Student: What stands out at this site on the target, a bacterial carrier domain-containing protein?

Tutor: An aspartate sits on a helix right beside exposed leucines, putting a charge next to a greasy patch. All structures and outcomes here are computed rather than measured, so real binding could differ.

Student: The target sequence is: MNERELIAGFIQELINEPVSDHASNLFEQGFLTSLDVLDLLAFLENTFGLEISEEDVDMESFGTIDGLVGLVERKRNLGVRQ

The starting binder, a nanobody numbered sequentially along its chain, is: QVQLQESGGGLVQAGGSLRLSCAASGTIFSNAVDGWYRQAPGKQREWVAGITTRDRLEYADFVKGRFTISRDNAKNTVFLQMNSLKPEDTAVYYCNRKIFYGGRIPSPWGKGTQVTVSS

The predicted pose of the binder on its target:
């Protein structure tokens, strides 16, 4: 499965709702709370083998599937030669 | 602030069982992400099982059906029941906890406990 499919699947299971609009902010819609950031961090690190620091956490990005996909792509690009 | 201590590892024959414990010291948090990880020699650490902040249980495909993760928030302890152990389960097992504390997201690691499964 590609990164987007894995992230979308995790989020839909986490909030127990389907998410068809990957640009919608799930914090603004009330589906995610700040505690869900912990679950998202763990999922991303464990699934993609990444290290995600506090400085990588941005609530606007963490609130959308698009934003999470972008974060994973950035961290993978930085980790390839580092 | 938070220190983690794993216990319960040891030497066991294939097909056997072990129960690992992860005791957290310091402040008790009821809203944490807990996980078990393992690292075999020469390999990267890999995720084994986790409990989300919403108490959902998650398992890596390679251990599904054989391991059960649980936690007792009142005792600040996380467990991993490992059944039907295989030699490939041999590794140092670590627990990890993510919490919100003081405006930060600490993710302390334990020191690990060795699990050795003989054939």
């Amino acid at each position: 499965m590609n990164e987007r499919e894995l992230i979308a699947g995790f989020i839909q299971e986490l909030i127990n709702e389907p998410v068809s609009d990957h640009a919608s902010n799930l914090f603004e819609q009330g589906f995610l709370t700040s505690l869900d950031v912990l679950d998202l961090l763990a999922f991303l690190e464990n699934t993609f083998g990444l290290e995600i620091s506090e400085e990588d956490v941005d609530m606007e990005s963490f609130g959308t599937i698009d934003g999470l996909v972008g974060l994973v792509e950035r961290k993978r690009n930085l980790g390839v030669r580092q | 602030q938070v220190q983690l201590q794993e216990s319960g590892g040891g030497l066991v024959q294939a097909g056997g069982s072990l129960r690992l414990s992860c005791a957290a010291s310091g402040t008790i948090f009821s809203n944490a992400v807990d996980g078990w990880y393992r690292q075999a020699p020469g390999k990267q650490r890999e995720w084994v099982a986790g409990i989300t902040t919403r108490d959902r249980l998650e398992y890596a495909d390679f251990v599904k059906g054989r391991f059960t993760i649980s936690r007792d928030n009142a005792k600040n302890t996380v467990f991993l029941q490992m059944n039907s152990l295989k030699p490939e389960d041999t590794a140092v097992y670590y627990c990890n906890r993510k919490i919100f504390y003081g405006g930060r997201i600490p993710s302390p690691w334990g020191k690990g406990t060795q699990v050795t499964v003989s054939s």

How do they meet?

Tutor: That aspartate is the target's D39, which hydrogen-bonds to T53 in the binder's CDR2. CDR1 and CDR3 cover target leucines, while framework Y37 and W47 meet target N46. Each candidate is compared with the reference, the best design so far.

Student: Binder I105, in CDR3, rests on target L38 and L41. What does I105->T do?

Tutor: It is predicted to be very harmful, and no reliable binding arrangement emerges. A smaller, polar threonine probably covers those leucines poorly.

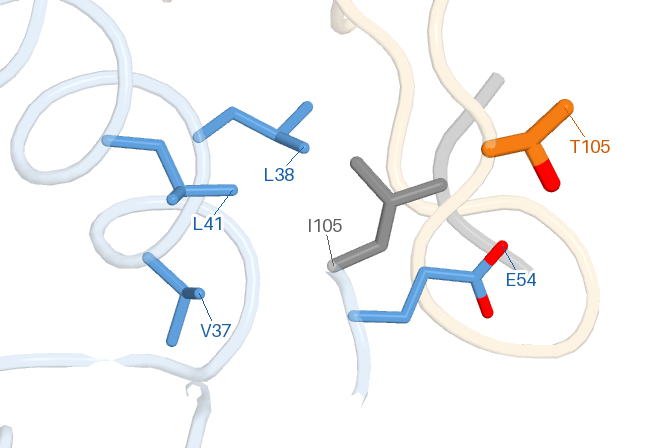
I105->T overlaid on the earlier pose near target L38 and L41, with the old side chain gray, the new one orange and target residues blue. The close-ups each come from a single predicted structure, whose polar contacts are dashed; the text counts only contacts that most of the models share.

Student: And I99->L + I105->T? Binder I99, also in CDR3, only grazes target L38.

Tutor: The pair is computed to be strongly unfavorable, again without a dependable pose. Leucine does not rescue the threonine, and its own effect is unknown.

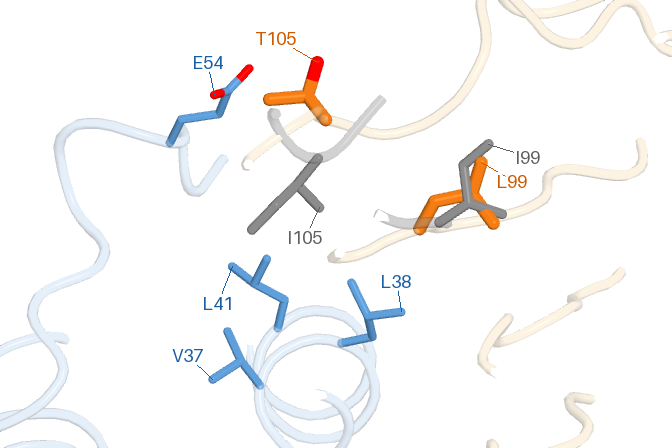
I99->L + I105->T overlaid on the earlier pose, with target L38 and L41.

Student: Binder T52, in CDR2, touches target D39. What about T52->Y?

Tutor: That is predicted to be helpful, and it becomes the reference. The pose shifts, with tyrosine lying against target F10, D39, A42 and F43 and hydrogen-bonding to N46. Its ring likely fills a hydrophobic surface beyond threonine's reach, while its hydroxyl finds a polar partner.

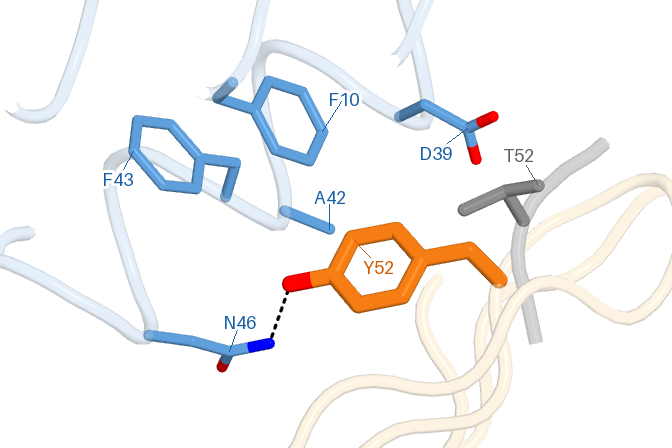
T52->Y with target F10, D39, A42, F43 and N46.

Student: What about E58->F + P106->L? Binder E58, in CDR2, sits near the like-charged target E13, and P106, in CDR3, has no lasting contact.

Tutor: Together they are predicted to be harmless but no gain, so the reference stays. Phenylalanine meets target F10 and E13, while leucine makes no stable contact. Any benefit from removing the repulsion may be offset elsewhere.

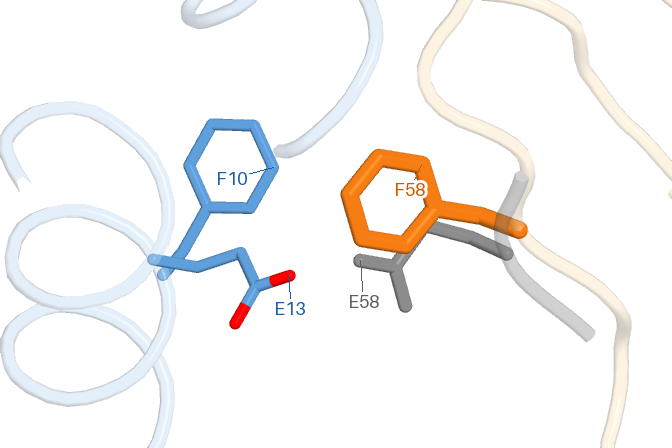
E58->F with target F10 and E13.

Student: Consider A32->H + Y52->I. Binder A32, in CDR1, brushes target L38, and Y52 spans F10 through to N46.

Tutor: This candidate is computed to be highly unfavorable and has no trustworthy pose. Losing the ring and hydroxyl is a plausible cause, but histidine could also crowd its neighbors.

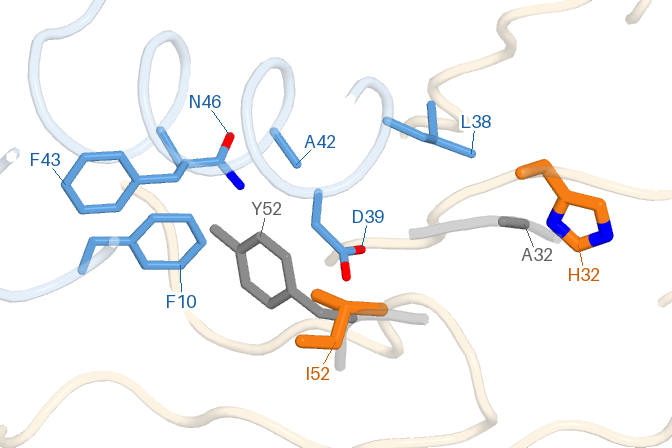
A32->H + Y52->I with target F10, L38, D39, F43 and N46.

Student: In CDR2, binder R54 forms a salt bridge with target D36, while R56 pairs with E13 and touches F10. How does R54->K + R56->F fare?

Tutor: It is predicted to be very harmful, leaving the placement uncertain. Altering both arginines may undermine the fit to this acidic edge, though their separate roles are unresolved.

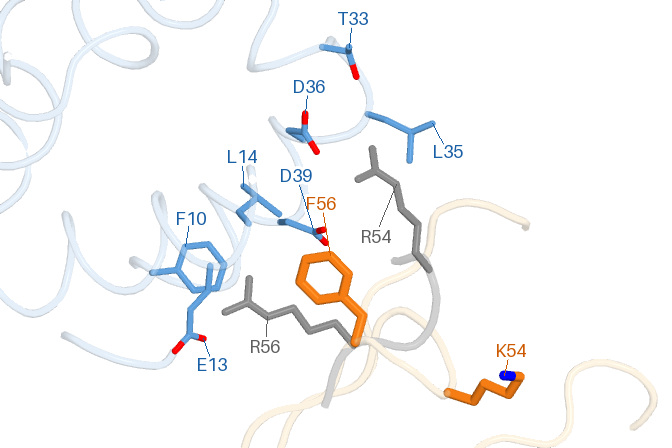
R54->K + R56->F overlaid on the earlier pose, with target F10, E13 and D36.

Student: What of Y52->F + R56->L, at the binder residues that bond to target N46 and E13?

Tutor: The combination is computed to be unfavorable. Phenylalanine keeps the ring's packing, and leucine touches target F10, E13 and L14, but neither can make its predecessor's polar bond. Binder K98 also loses its salt bridge to target E45. Hydrophobic contact alone seems an incomplete substitute.

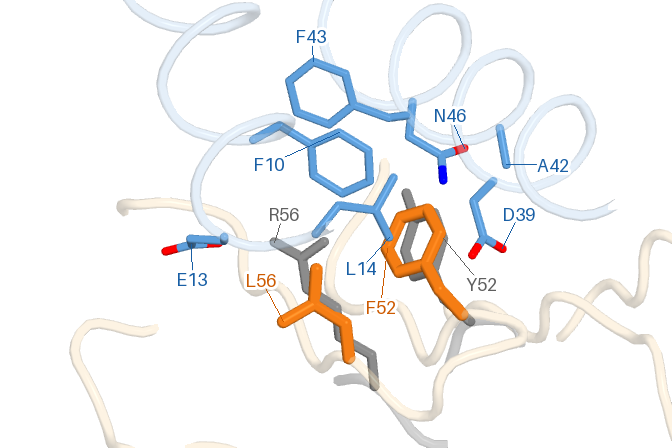
Y52->F + R56->L with target F10, E13, L14, F43 and N46.

Student: And R54->K alone, at the bridge to target D36?

Tutor: On this reference it is predicted to be harmful. Lysine keeps the charge but holds no persistent contact, perhaps because it lacks arginine's reach and broad hydrogen-bonding tip.

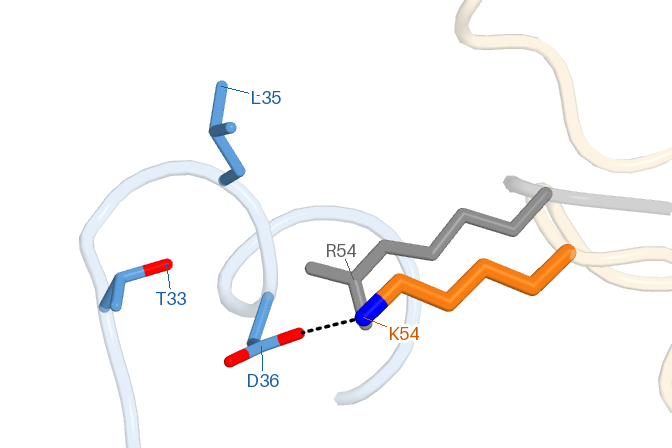
R54->K with target T33, L35 and D36.

Student: Binder V33, in CDR1, sits against target L38 and A42. What happens with V33->S?

Tutor: This small change is computed to be strongly unfavorable. Serine retains only L38, and binder Y52 loses target F43 and its bond to N46. Valine probably both covers the helix and helps seat the tyrosine.

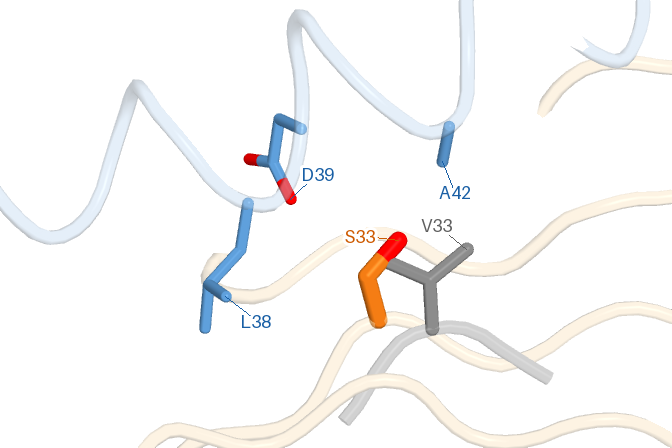
V33->S with target L38, D39 and A42.

Student: Binder F100, in CDR3, covers target V37, L38, L41 and V57. How about F100->V?

Tutor: It is predicted to be harmful. Valine reaches only L38, and binder Y52 again lets go of target N46. Although binder R104 gains a bridge to target E54, it loses one to E45. Valine appears too short for this patch.

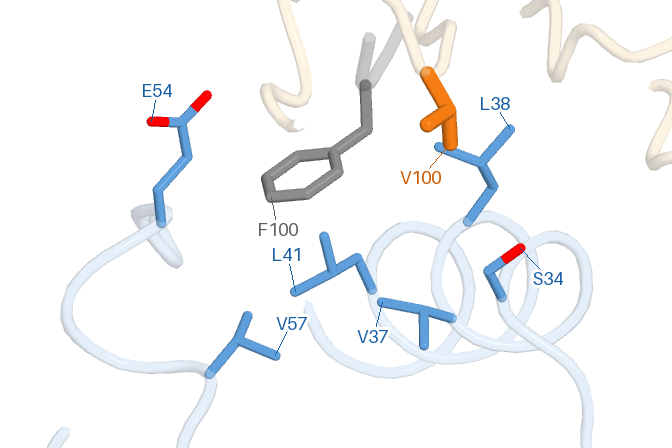
F100->V with target V37, L38, L41 and V57.

Student: What does E58->L do to that binder glutamate beside target E13?

Tutor: The change is computed to be favorable, and the reference now carries it along with Y52. Leucine nestles against target F10 and F43, while binder R56 moves to L14 and a salt bridge with D39. Trading repulsion for hydrophobic contact likely helps. Phenylalanine offered a similar trade without a gain, but it is bulkier and came with another change.

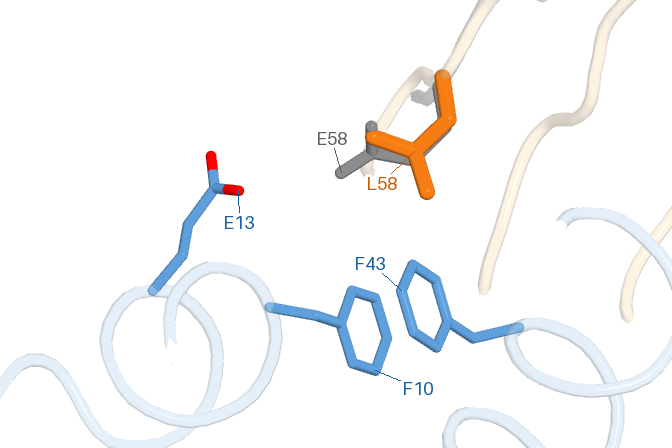
E58->L with target F10, E13 and F43.

Student: Take Y52->T + R54->K, altering the binder's ring against target F10 and F43 and its bridge to D36.

Tutor: That is predicted to be severely harmful. The pose shifts and threonine touches only target D39. Lysine does bridge to D36 here, so the missing tyrosine is the likelier cause.

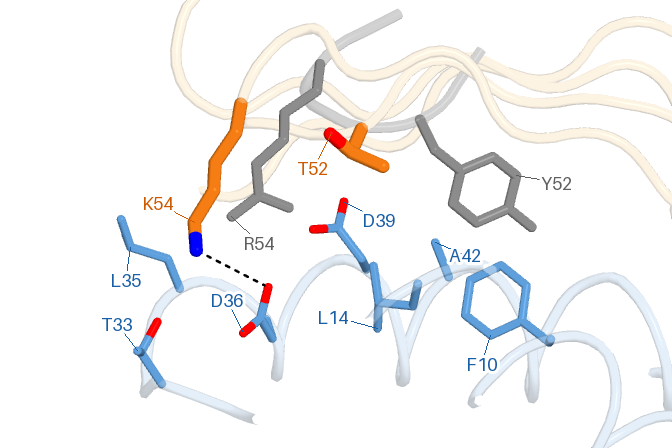
Y52->T + R54->K with target F10, D36, D39 and A42.

Student: Binder P106 has no regular partner on the target. What about P106->I?

Tutor: It is computed to be unfavorable. Isoleucine finds no regular partner either, yet binder F100 loses target V37 and L41. Direct contacts do not explain this, though proline may shape CDR3. If so, P106->L could have masked a benefit from E58->F.

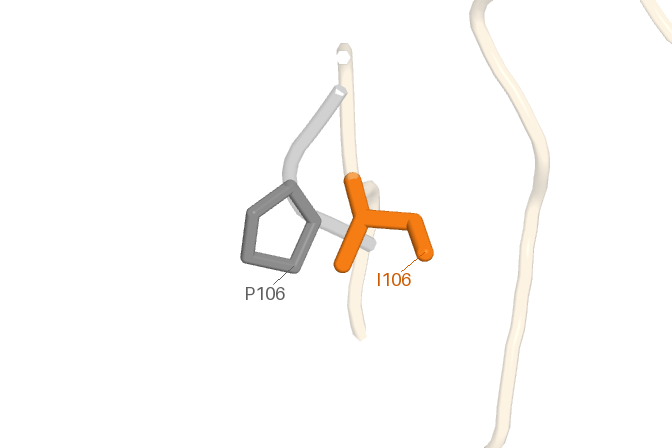
P106->I with the old binder overlaid on the new pose and no target residue near enough to draw.

Student: And Y52->W + R56->G? Binder Y52 bonds to target N46, and R56 now contacts L14 and D39.

Tutor: The predicted effect is very harmful, with no convincing pose. Tryptophan may be too large, while glycine removes a charged contact and may loosen the loop. Either could be responsible.

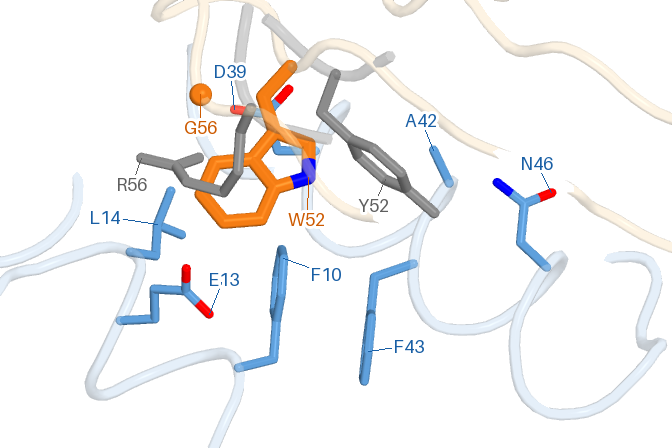
Y52->W + R56->G with target F10, L14, D39, F43 and N46.

Student: Binder R54 still pairs with target D36. What does R54->K do with L58 present?

Tutor: Here it is predicted to be harmless, about level with the reference, which keeps arginine. Lysine again has no lasting contact, so the contacts do not explain the different outcome. The bridge's value seems to depend on its surroundings.

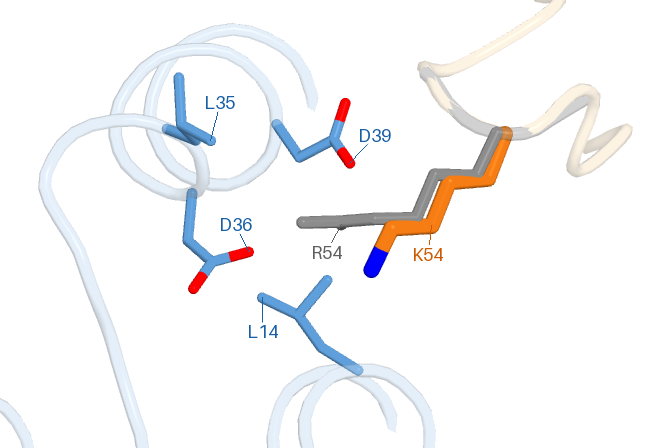
R54->K with target L14, L35, D36 and D39.

Student: How about V33->I + F100->P? Binder V33 touches target L38 and A42, and F100 covers the patch around V37 and L41.

Tutor: This pair is computed to be unfavorable. Isoleucine keeps valine's contacts and adds target D39, but proline reaches only L38. That resembles F100->V and suggests lost coverage, without isolating either change.

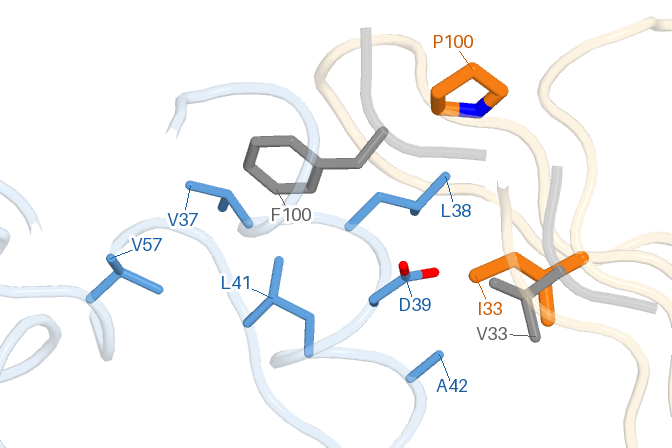
V33->I + F100->P with target V37, L38, D39, L41 and A42.

Student: Binder Y52 and L58 both lean on target F10 and F43. What follows from Y52->T + L58->Q?

Tutor: Together they are predicted to be very harmful. Threonine touches target F10, L14 and D39, and glutamine touches F10, but neither contacts F43 and the tyrosine's bond to N46 is gone. These polar replacements probably cover the aromatic patch poorly.

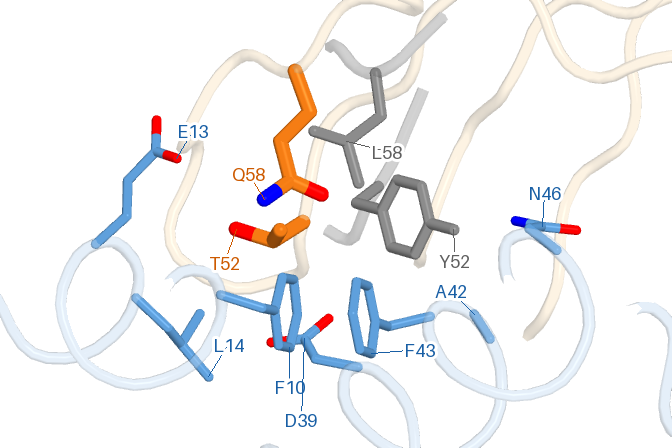
Y52->T + L58->Q with target F10, L14, D39, F43 and N46.

Student: What about F100->M + G103->Y in CDR3? Binder F100 covers target V37, L38, L41 and V57, while G103 hardly reaches E54.

Tutor: The pair is computed to be favorable and becomes the reference. Methionine keeps V37, L38 and L41. Tyrosine lies against target L41, E45 and I52, hydrogen-bonds to E45, and makes a backbone-to-backbone bond with E54. Binder R104 also gains a salt bridge to E54. Methionine probably preserves coverage while tyrosine extends the interface, though neither is tested alone.

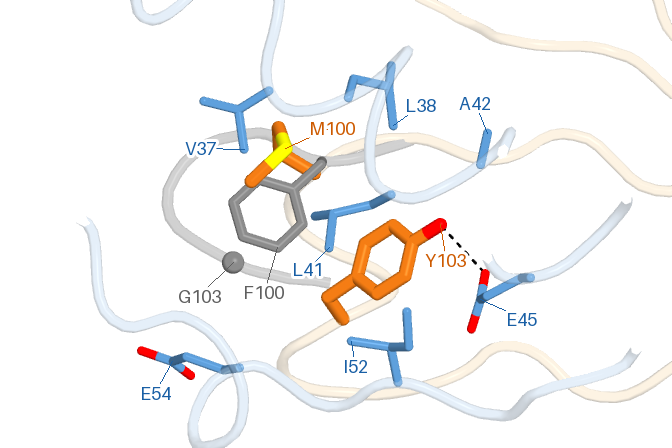
F100->M + G103->Y with target V37, L38, L41, E45, I52 and E54.

Student: Which design is best overall?

Tutor: The one with T52->Y + E58->L + F100->M + G103->Y. It has a confidently modelled interface and is predicted to be far more favorable than the start. Its sequence is: QVQLQESGGGLVQAGGSLRLSCAASGTIFSNAVDGWYRQAPGKQREWVAGIYTRDRLLYADFVKGRFTISRDNAKNTVFLQMNSLKPEDTAVYYCNRKIMYGYRIPSPWGKGTQVTVSS

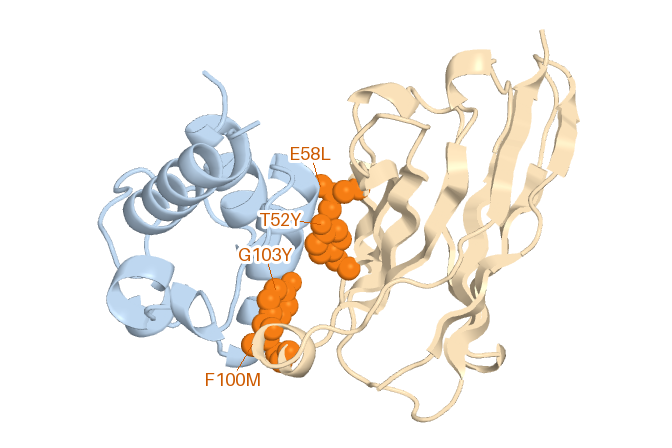
The final complex, with the target pale blue, the binder pale orange and the changed side chains as orange spheres.

Student: So what does this target want from a binder?

Tutor: The predictions favor covering two hydrophobic patches and making polar bonds at their rims. Around target F10 and F43, they favor binder Y52, whose hydroxyl reaches N46, and a nonpolar residue such as leucine at 58. Around target V37, L38, L41 and A42, they favor valine at binder position 33 and a long hydrophobic side chain at 100, with M100 and Y103 working as a pair.

Binder T53 holds target D39 in the model, while R54, K98 and R104 pair with target D36, E45 and E54. Arginine at binder 56 is worth keeping, though it is never changed alone. The predictions argue against small polar residues at binder positions 33, 52 and 105, short side chains at 100, an acid facing target E13, and assuming that P106 is free to change because it makes no contact.